An arginine on one helix of cytidine deaminase from Bacillota places a positive charge in a site otherwise rich in prolines, glycines and leucines. Here a nanobody is mutated against that site, with each round built on the best design so far, the current lead. Structures and binding changes alike come from computer predictions, not lab measurements.

Target sequence: MTKQDVQKQLWIQKANEMLTKAYVPYSHFPVGAALVTTDGKIYSGCNIENASYGLSNCAERTAIFKAISEGEREFSYLVITGDTDGPIAPCGACRQVIAEFCPSTMPILLTNKKGDQMETTIASLLPGAFTPEDLIT

Starting nanobody: QVQLVESGGGLVQAGGSLRLSCAASGISIRHLDLAWYRQDPGKQRALVARITLDGSTYYDDSVKGRFTISRDNAKNTVHLQMNSLKPEDTAVYYCNAMSELRRGFYWGQGTQVTVSS

Folding the sequences together gives this model.
């Protein structure tokens, strides 16, 4: 097991730990995420539902907003997990939020409680997102 | 329930063309991101092309300029036009759909593409 494999297992573990912390009284569908900074800090998140569904916050955004609110700006990896038959797909609202803060070449690991994995990049998974570079030019 | 069925694969000489089709049933593709993946023997499936519900596309570098993904929401189909085929394009090609609402992926059974030199 390589050093990177050991680190990846830790990131997956942190994402999976969030499944038990999710606030999901309406869907009963917990999701977990772990966002990793370029200096190795891990910010994990879970989904937090609201009776007004437009106010619900997904696990991916929870992790990103926690990191941003702590002053982090540079990220290197994102893990998303859930109780799905295959690797979990990102939520629709997360596409634009991920593109705002995460490099397009950044790896993203989609996994589940069973350990199925799909590793890809932000650019290949979420094409067409509006980016800060679009505003500068 | 949800089914993706590929067609259009086969044997073709290098430099030739194929058009892969994927018919969806049990779900409307209007709300899905669609993709084609390929699988080489002994390897994991690799993304070839993706088209979002709003028409944005992504292509693997090895196929840019040669392959075109398109969607027909009215016919509930996605296509991969494969031009200037090379022996390296030989693989099983899988249709894929991603539902952000259901948080999941759907897969077809695959279609064999074989490019002879």
């Amino acid at each position: 097991m390589t050093k990177q494999d050991v680190q990846k297992q830790l990131w997956i573990q942190k994402a999976n730990e969030m499944l038990t912390k999710a606030y999901v009284p309406y869907s009963h569908f917990p999701v977990g995420a772990a966002l990793v900074t370029t200096d190795g800090k891990i910010y994990s998140g879970c989904n937090i539902e609201n009776a007004s569904y437009g106010l619900s916050n997904c696990a991916e955004r929870t992790a990103i907003f926690k990191a941003i609110s702590e002053g982090e700006r540079e990220f290197s990896y994102l893990v998303i997990t859930g109780d799905t038959d295959g690797p979990i797909a990102p939520c629709g609202a997360c596409r634009q939020v991920i593109a705002e803060f995460c490099p397009s070449t950044m790896p993203i690991l989609l996994t589940n409680k069973k350990g199925d994995q799909m590793e890809t990049t932000i650019a290949s998974l979420l094409p067409g997102a509006f980016t800060p570079e679009d505003l500068i030019t | 329930q949800v089914q993706l069925v590929e067609s259009g694969g086969g044997l073709v000489q290098a430099g030739g063309s194929l058009r892969l089709s994927c018919a969806a049933s049990g779900i409307s593709i209007r709300h899905l991101d669609l993709a084609w993946y390929r699988q080489d023997p002994g390897k994991q499936r690799a993304l070839v092309a993706r088209i979002t519900l709003d028409g944005s596309t992504y292509y693997d570098d090895s196929v840019k300029g040669r392959f075109t993904i398109s969607r027909d929401n009215a016919k509930n189909t996605v296509h991969l036009q494969m031009n200037s085929l090379k022996p390296e394009d030989t693989a099983v090609y899988y249709c894929n759909a991603m539902s952000e609402l259901r948080r999941g992926f759907y897969w077809g059974q695959g279609t064999q593409v074989t490019v002879s030199s």

Residues are numbered sequentially along each chain, not by an antibody scheme. At the start, the nanobody's CDR3 loop lies along target residues P87 to G92, and its CDR2 covers A123 to P127. The arginine, R95, forms salt bridges with the binder's D33 and E100.

Problem: Round 1 adds a methyl group to a CDR3 serine. What does S99T do?

Solution: It comes out far behind in the prediction. S99 only grazes the target's A89, yet with threonine the nanobody has no reliable placement. That slight contact does not explain the loss, though a branched side chain may disturb the loop's shape.

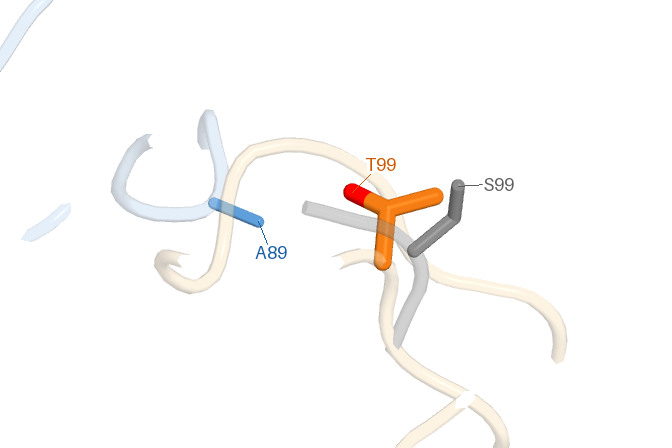
S99T overlaid on the earlier pose near target A89, with the old side chain gray, the new one orange and the target blue. Each close-up shows one of several predicted models, with close polar atoms joined by dashes; some don't hold up in repeat predictions, and the text doesn't count them.

Problem: Round 2 shortens an acidic side chain in CDR3. How does E100D fare?

Solution: The prediction puts it far behind the starting design. E100 rests against the target's C91 and G92 while pairing with R95, whereas the aspartate variant cannot be placed with confidence. A shorter acid may hold its charge too close to the uncharged loop.

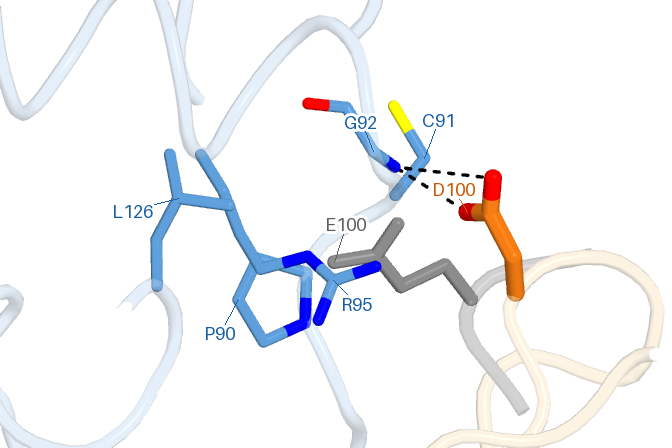
E100D with target P90, C91, G92, R95 and L126.

Problem: What if that position becomes small and neutral, with E100T in round 3?

Solution: This comes out ahead in the prediction and becomes the current lead. Threonine keeps the packing against target C91 and G92 but gives up the salt bridge to R95. The patch seems to suit an uncharged side chain, perhaps because stripping water from an acid costs more than the bridge repays.

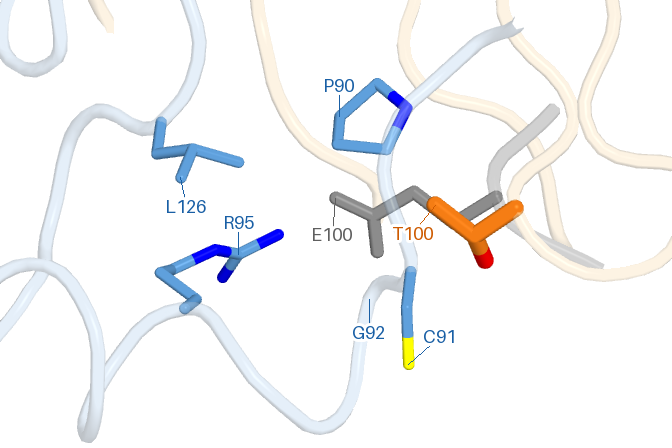
E100T beside target P90 to G92, R95 and L126.

Problem: Round 4 puts a negative charge into CDR2. What comes of S56D?

Solution: It finishes about level with the current lead, so serine stays. S56 brushes the target's P127 and G128, and aspartate settles more fully against G128. Elsewhere, binder T100 gains contact with target P90 while binder R103 loses target V31, shifts that may offset each other.

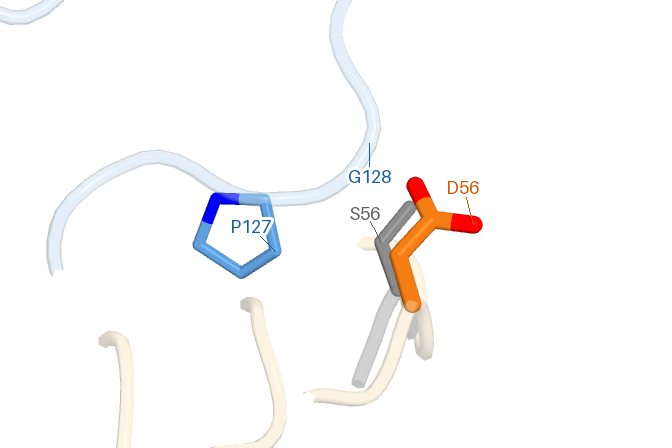
S56D near target P127 and G128.

Problem: Round 5 swaps two large CDR3 residues for valine. Where does R103V/F105V land?

Solution: Far behind in the prediction, with no dependable binding pose. R103 had made a salt bridge to target E60, hydrogen bonds to the A89 backbone, and contacts with F29, V31, I88, P90 and C91. F105 had covered target P87, A89, L110 and M118. Valine probably lacks the reach for either job, but this round cannot apportion the loss.

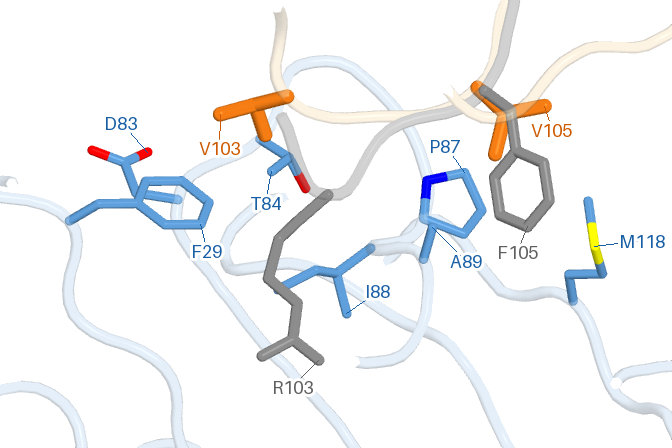
R103V/F105V overlaid on the earlier pose, with target residues including F29, P87, I88, A89 and M118.

Problem: How does R102Y, an aromatic ring in place of a CDR3 arginine, do in round 6?

Solution: The variant falls far behind in the prediction. Both side chains merely skim the target's F29, and binder T100 loses contact with target C91. These small differences leave so large a drop unexplained.

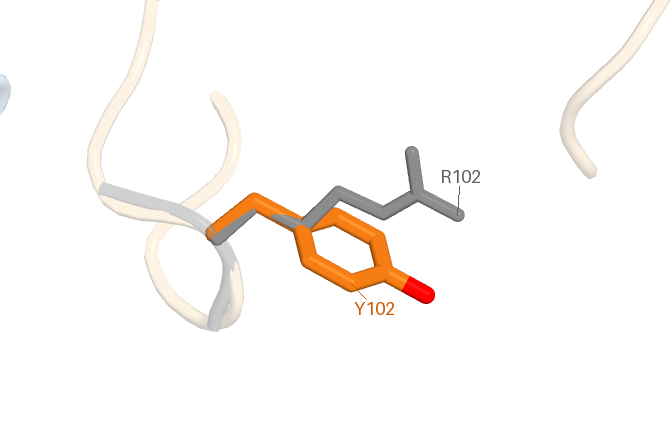
R102Y, with no target residue near enough to be drawn.

Problem: Round 7 gives CDR3 a phenylalanine and replaces its glycine. What is the effect of T100F/G104S?

Solution: The pair comes out ahead in the prediction, and both mutations enter the current lead. F100 keeps threonine's contacts with target C91 and G92 and adds P90 and L126. S104, like the glycine, hardly touches target A89. Binder F105 also gains target L125, while R103 loses V31. A ring against proline and leucine is a plausible source of the gain, but serine could also help by restricting the loop, and neither is tested alone.

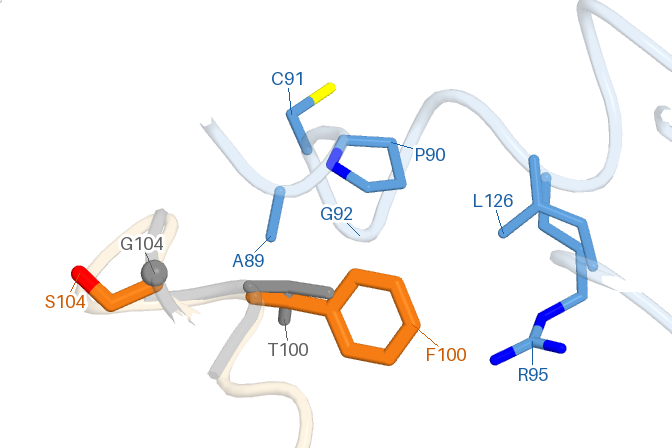
T100F/G104S with target A89 to G92, R95 and L126.

Problem: In round 8, T52I makes a CDR2 position more hydrophobic. What happens?

Solution: It ends up far behind the current lead in the prediction. T52 sits against target R95 and P127, but isoleucine manages only a glancing contact with R95. Binder R50 loses target L125, and binder Y58 shifts from target A123 and S124 to G128. The extra bulk may push CDR2 out of position.

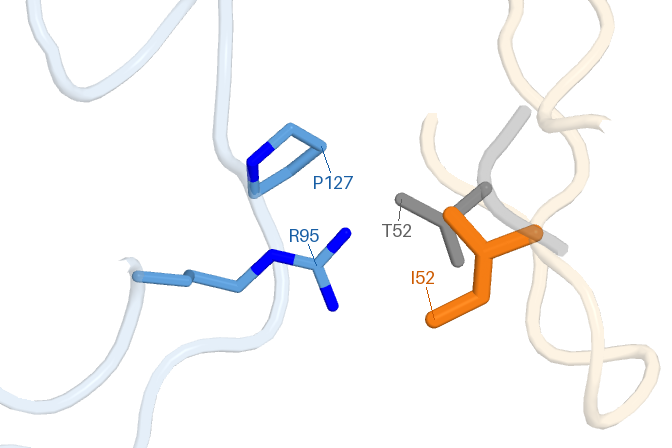
T52I with target R95 and P127.

Problem: Round 9 combines a leucine in CDR2 with the original glutamate in CDR3. How does S56L/F100E compare?

Solution: It comes out behind in the prediction. L56 leans on target G128, which serine had only brushed. E100 restores the salt bridge to target R95 and keeps G92, but lacks the ring's contacts with P90, C91 and L126. This fits round 3 in suggesting that position 100 is better uncharged, although L56 may share the blame.

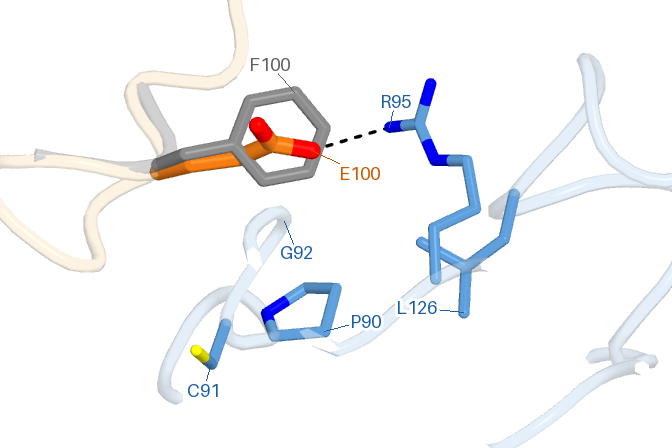
F100E among target P90, C91, G92, R95 and L126.

Problem: What does round 10 show about R103N, which puts a short, neutral amide in CDR3?

Solution: The prediction leaves it far behind and finds no convincing pose. Arginine's long chain lies against target F29, I88, P90 and C91, and its charged tip pairs with E60. Asparagine could in principle keep the backbone hydrogen bond to A89, so the missing length and charge are the likelier cause.

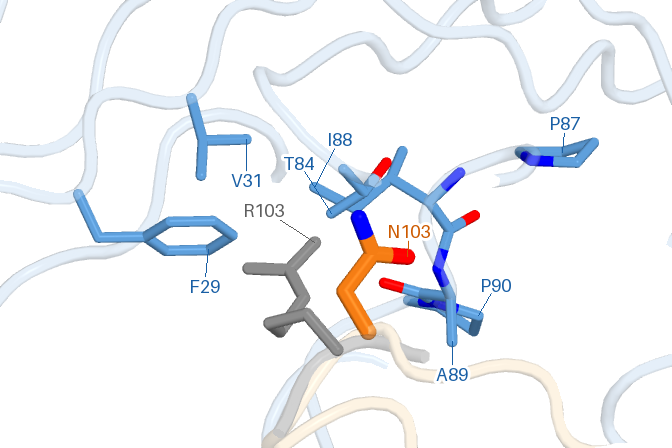
R103N overlaid on the earlier pose, with target F29, V31, T84 and P87 to P90.

Problem: Round 11 removes a hydroxyl from CDR2 and a ring from CDR3. How does Y58F/F105L turn out?

Solution: Far behind in the prediction, with the nanobody's position uncertain. In the current lead, Y58 lies over target A123, S124 and P127, and F105 meets the hydrophobic patch of A89, L110, M118 and L125. Leucine may cover that patch poorly, but its effect cannot be separated from the lost hydroxyl.

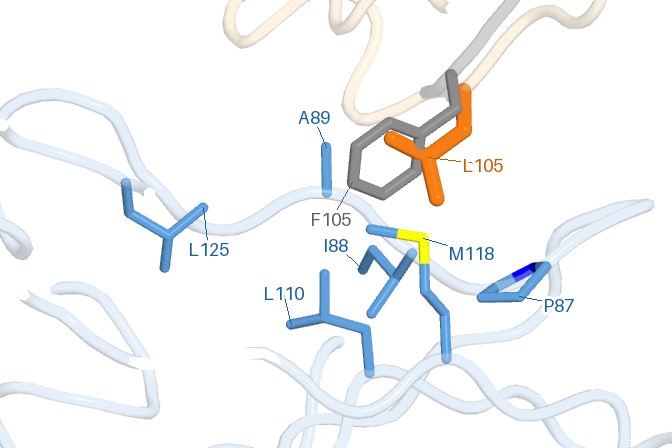
F105L with target P87 to A89, L110, M118 and L125.

Problem: Round 12 trims a CDR2 arginine to serine. What follows from R50S?

Solution: This mutation comes out behind in the prediction. R50 hydrogen-bonds to the backbone of target S124 and runs alongside L125 and P127, whereas serine scarcely reaches P127. Binder Y58 also loses target A123, though framework residue Y37 picks up target M118. Serine is probably too short to take over the hydrogen bond.

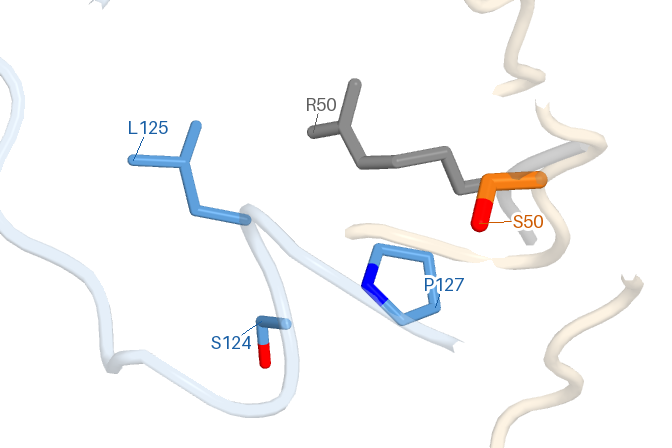
R50S near target S124, L125 and P127.

Problem: What about F100Y/F105L in round 13, adding a hydroxyl to one CDR3 ring and replacing another with leucine?

Solution: It lands far behind in the prediction. No trustworthy pose remains to compare with F100's packing around target P90 and L126, or F105's around L110 and M118. F105L also appears in round 11, which makes it a suspect, but tyrosine's own effect is unknown.

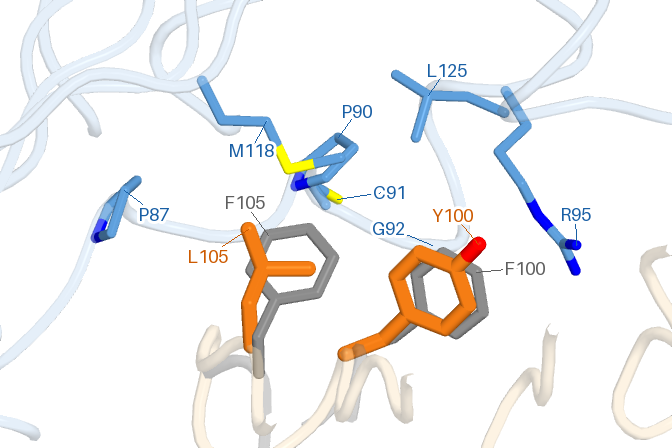
F100Y/F105L with target residues including P90, C91, R95, M118 and L125.

Problem: Round 14 exchanges a CDR3 ring for a branched hydrophobic side chain. How does F105I do?

Solution: In the prediction it falls far behind. Isoleucine keeps target A89 and M118 but trades L110 and L125 for P87 and I88. Despite some new contacts elsewhere, binder F100 loses target C91 and L126, and binder R50 loses P127. Hydrophobicity alone seems insufficient without the ring's reach toward the target's leucines.

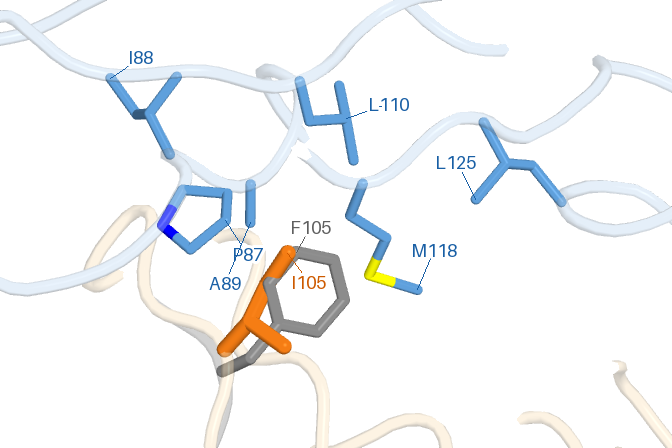
F105I beside target P87 to A89, L110, M118 and L125.

Problem: Round 15 lengthens side chains in CDR1 and CDR3. Where does D33E/S99Q finish?

Solution: Far behind the current lead in the prediction. E33 preserves the salt bridge to target R95, and Q99 makes as little contact with target A89 as serine does. Binder F100 loses target C91 while R103 gains V31. The contacts explain neither the size of the drop nor which mutation causes it.

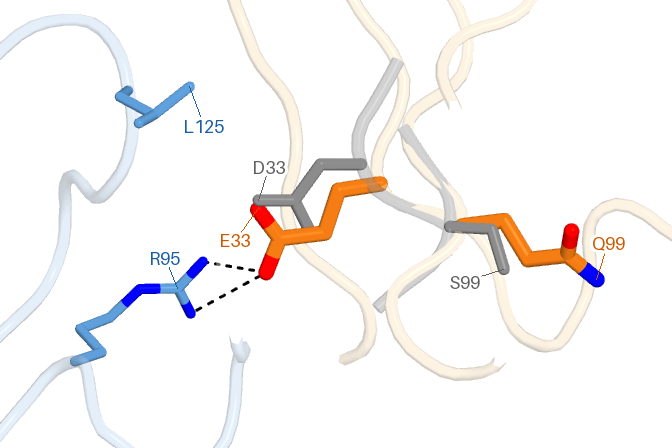
D33E/S99Q with target R95 and L125.

Problem: In round 16, leucine replaces a CDR2 threonine. What does T52L bring?

Solution: It comes out far behind in the prediction. Threonine's packing against target R95 and P127 fades to a light touch. As with isoleucine, binder R50 loses target L125, and Y58 leaves A123 and S124 for G128. The repeated pattern suggests that CDR2's fit depends on threonine's small size, its hydroxyl, or both.

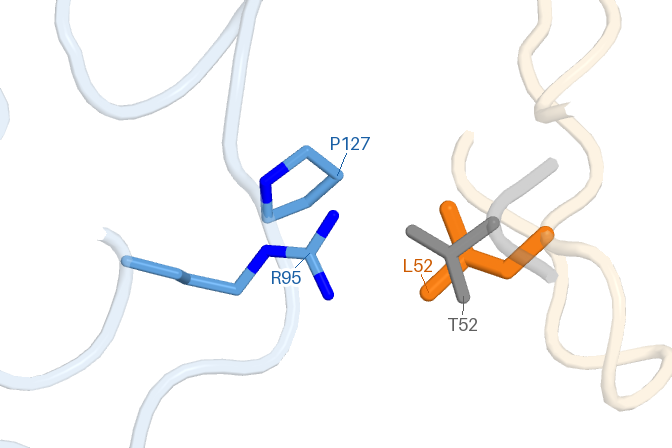
T52L near target R95 and P127.

Problem: Round 17 turns a CDR3 methionine into tyrosine. How does M98Y fare?

Solution: The prediction places it far behind, without a credible pose. M98 nestles against the target's A89, P90 and L125, nonpolar neighbours that suit a flexible, greasy chain. A rigid ring with a polar tip may not fit there.

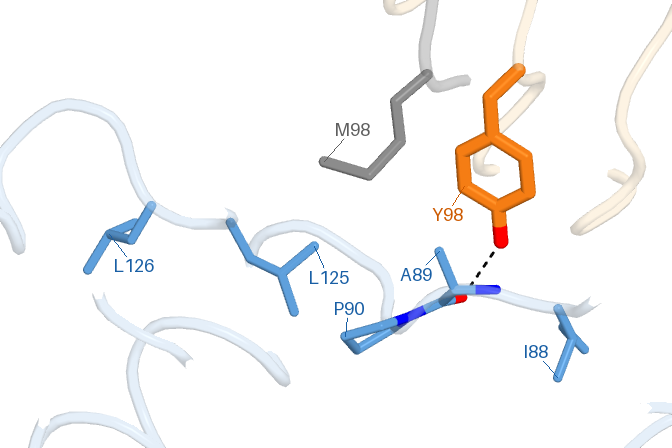
M98Y with target I88, A89, P90, L125 and L126.

Problem: What happens in round 18, when the CDR3 mutation F105V is made alone?

Solution: It finishes far behind in the prediction. Valine keeps target A89 and M118 and adds packing and a backbone hydrogen bond with P87, while binder S104 bonds to the backbone of target G86. But position 105 loses target L110 and L125, and in CDR2, T52 loses target P127 and Y58 loses A123 and S124. The new hydrogen bonds apparently cannot make up for the lost packing.

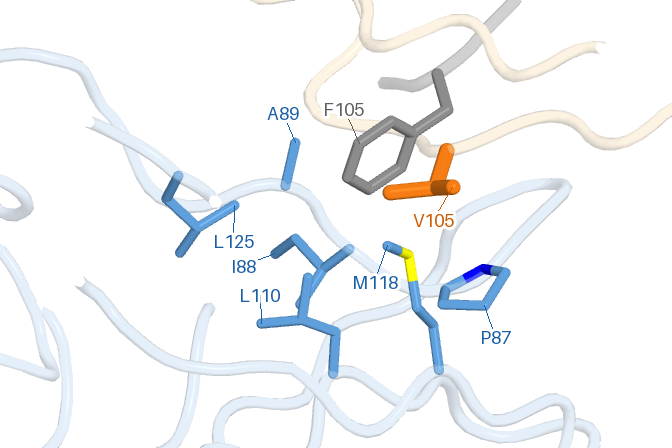
F105V among target P87 to A89, L110, M118 and L125.

The best design overall is the one from round 7, which differs from the start by E100F/G104S. It comes out far ahead of the starting nanobody in the prediction, with moderate confidence in the modelled interface.

Final nanobody: QVQLVESGGGLVQAGGSLRLSCAASGISIRHLDLAWYRQDPGKQRALVARITLDGSTYYDDSVKGRFTISRDNAKNTVHLQMNSLKPEDTAVYYCNAMSFLRRSFYWGQGTQVTVSS

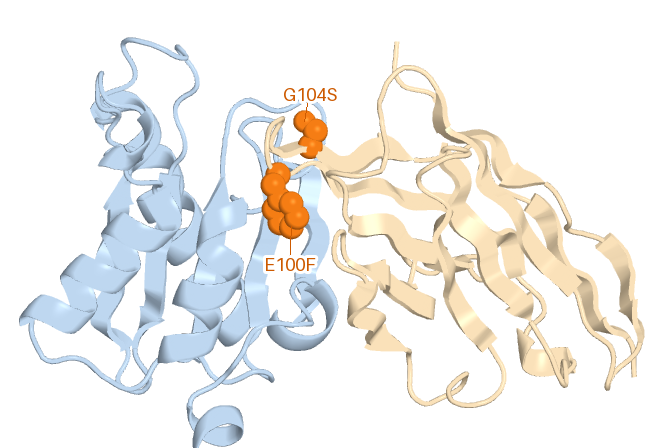
The final complex, with the target pale blue, the binder pale orange and the side chains changed by E100F/G104S as orange spheres.

For this target, the predictions favor a CDR3 that covers the loop around P90 and the nearby leucines. That means a flexible methionine at binder position 98, a long arginine at 103 to reach target E60, and a phenylalanine at 105 to span A89, L110, M118 and L125. Position 100 does better with threonine than with an acid, even beside target R95, and best with phenylalanine accompanied by serine at 104.

Outside CDR3, the favored binder keeps D33 paired with target R95, framework L47 against S124, and R50 bonded to the S124 backbone. It also keeps a small threonine at 52 and Y58 over target A123, S124 and P127, while position 56 tolerates aspartate. The predictions argue against shortening binder residue 50 or 103, placing larger aliphatic side chains at 52, and exchanging the ring at 105 for an aliphatic group. They also disfavor tyrosine at 98 or 102 and threonine at 99, even though 99 and 102 hardly touch the target.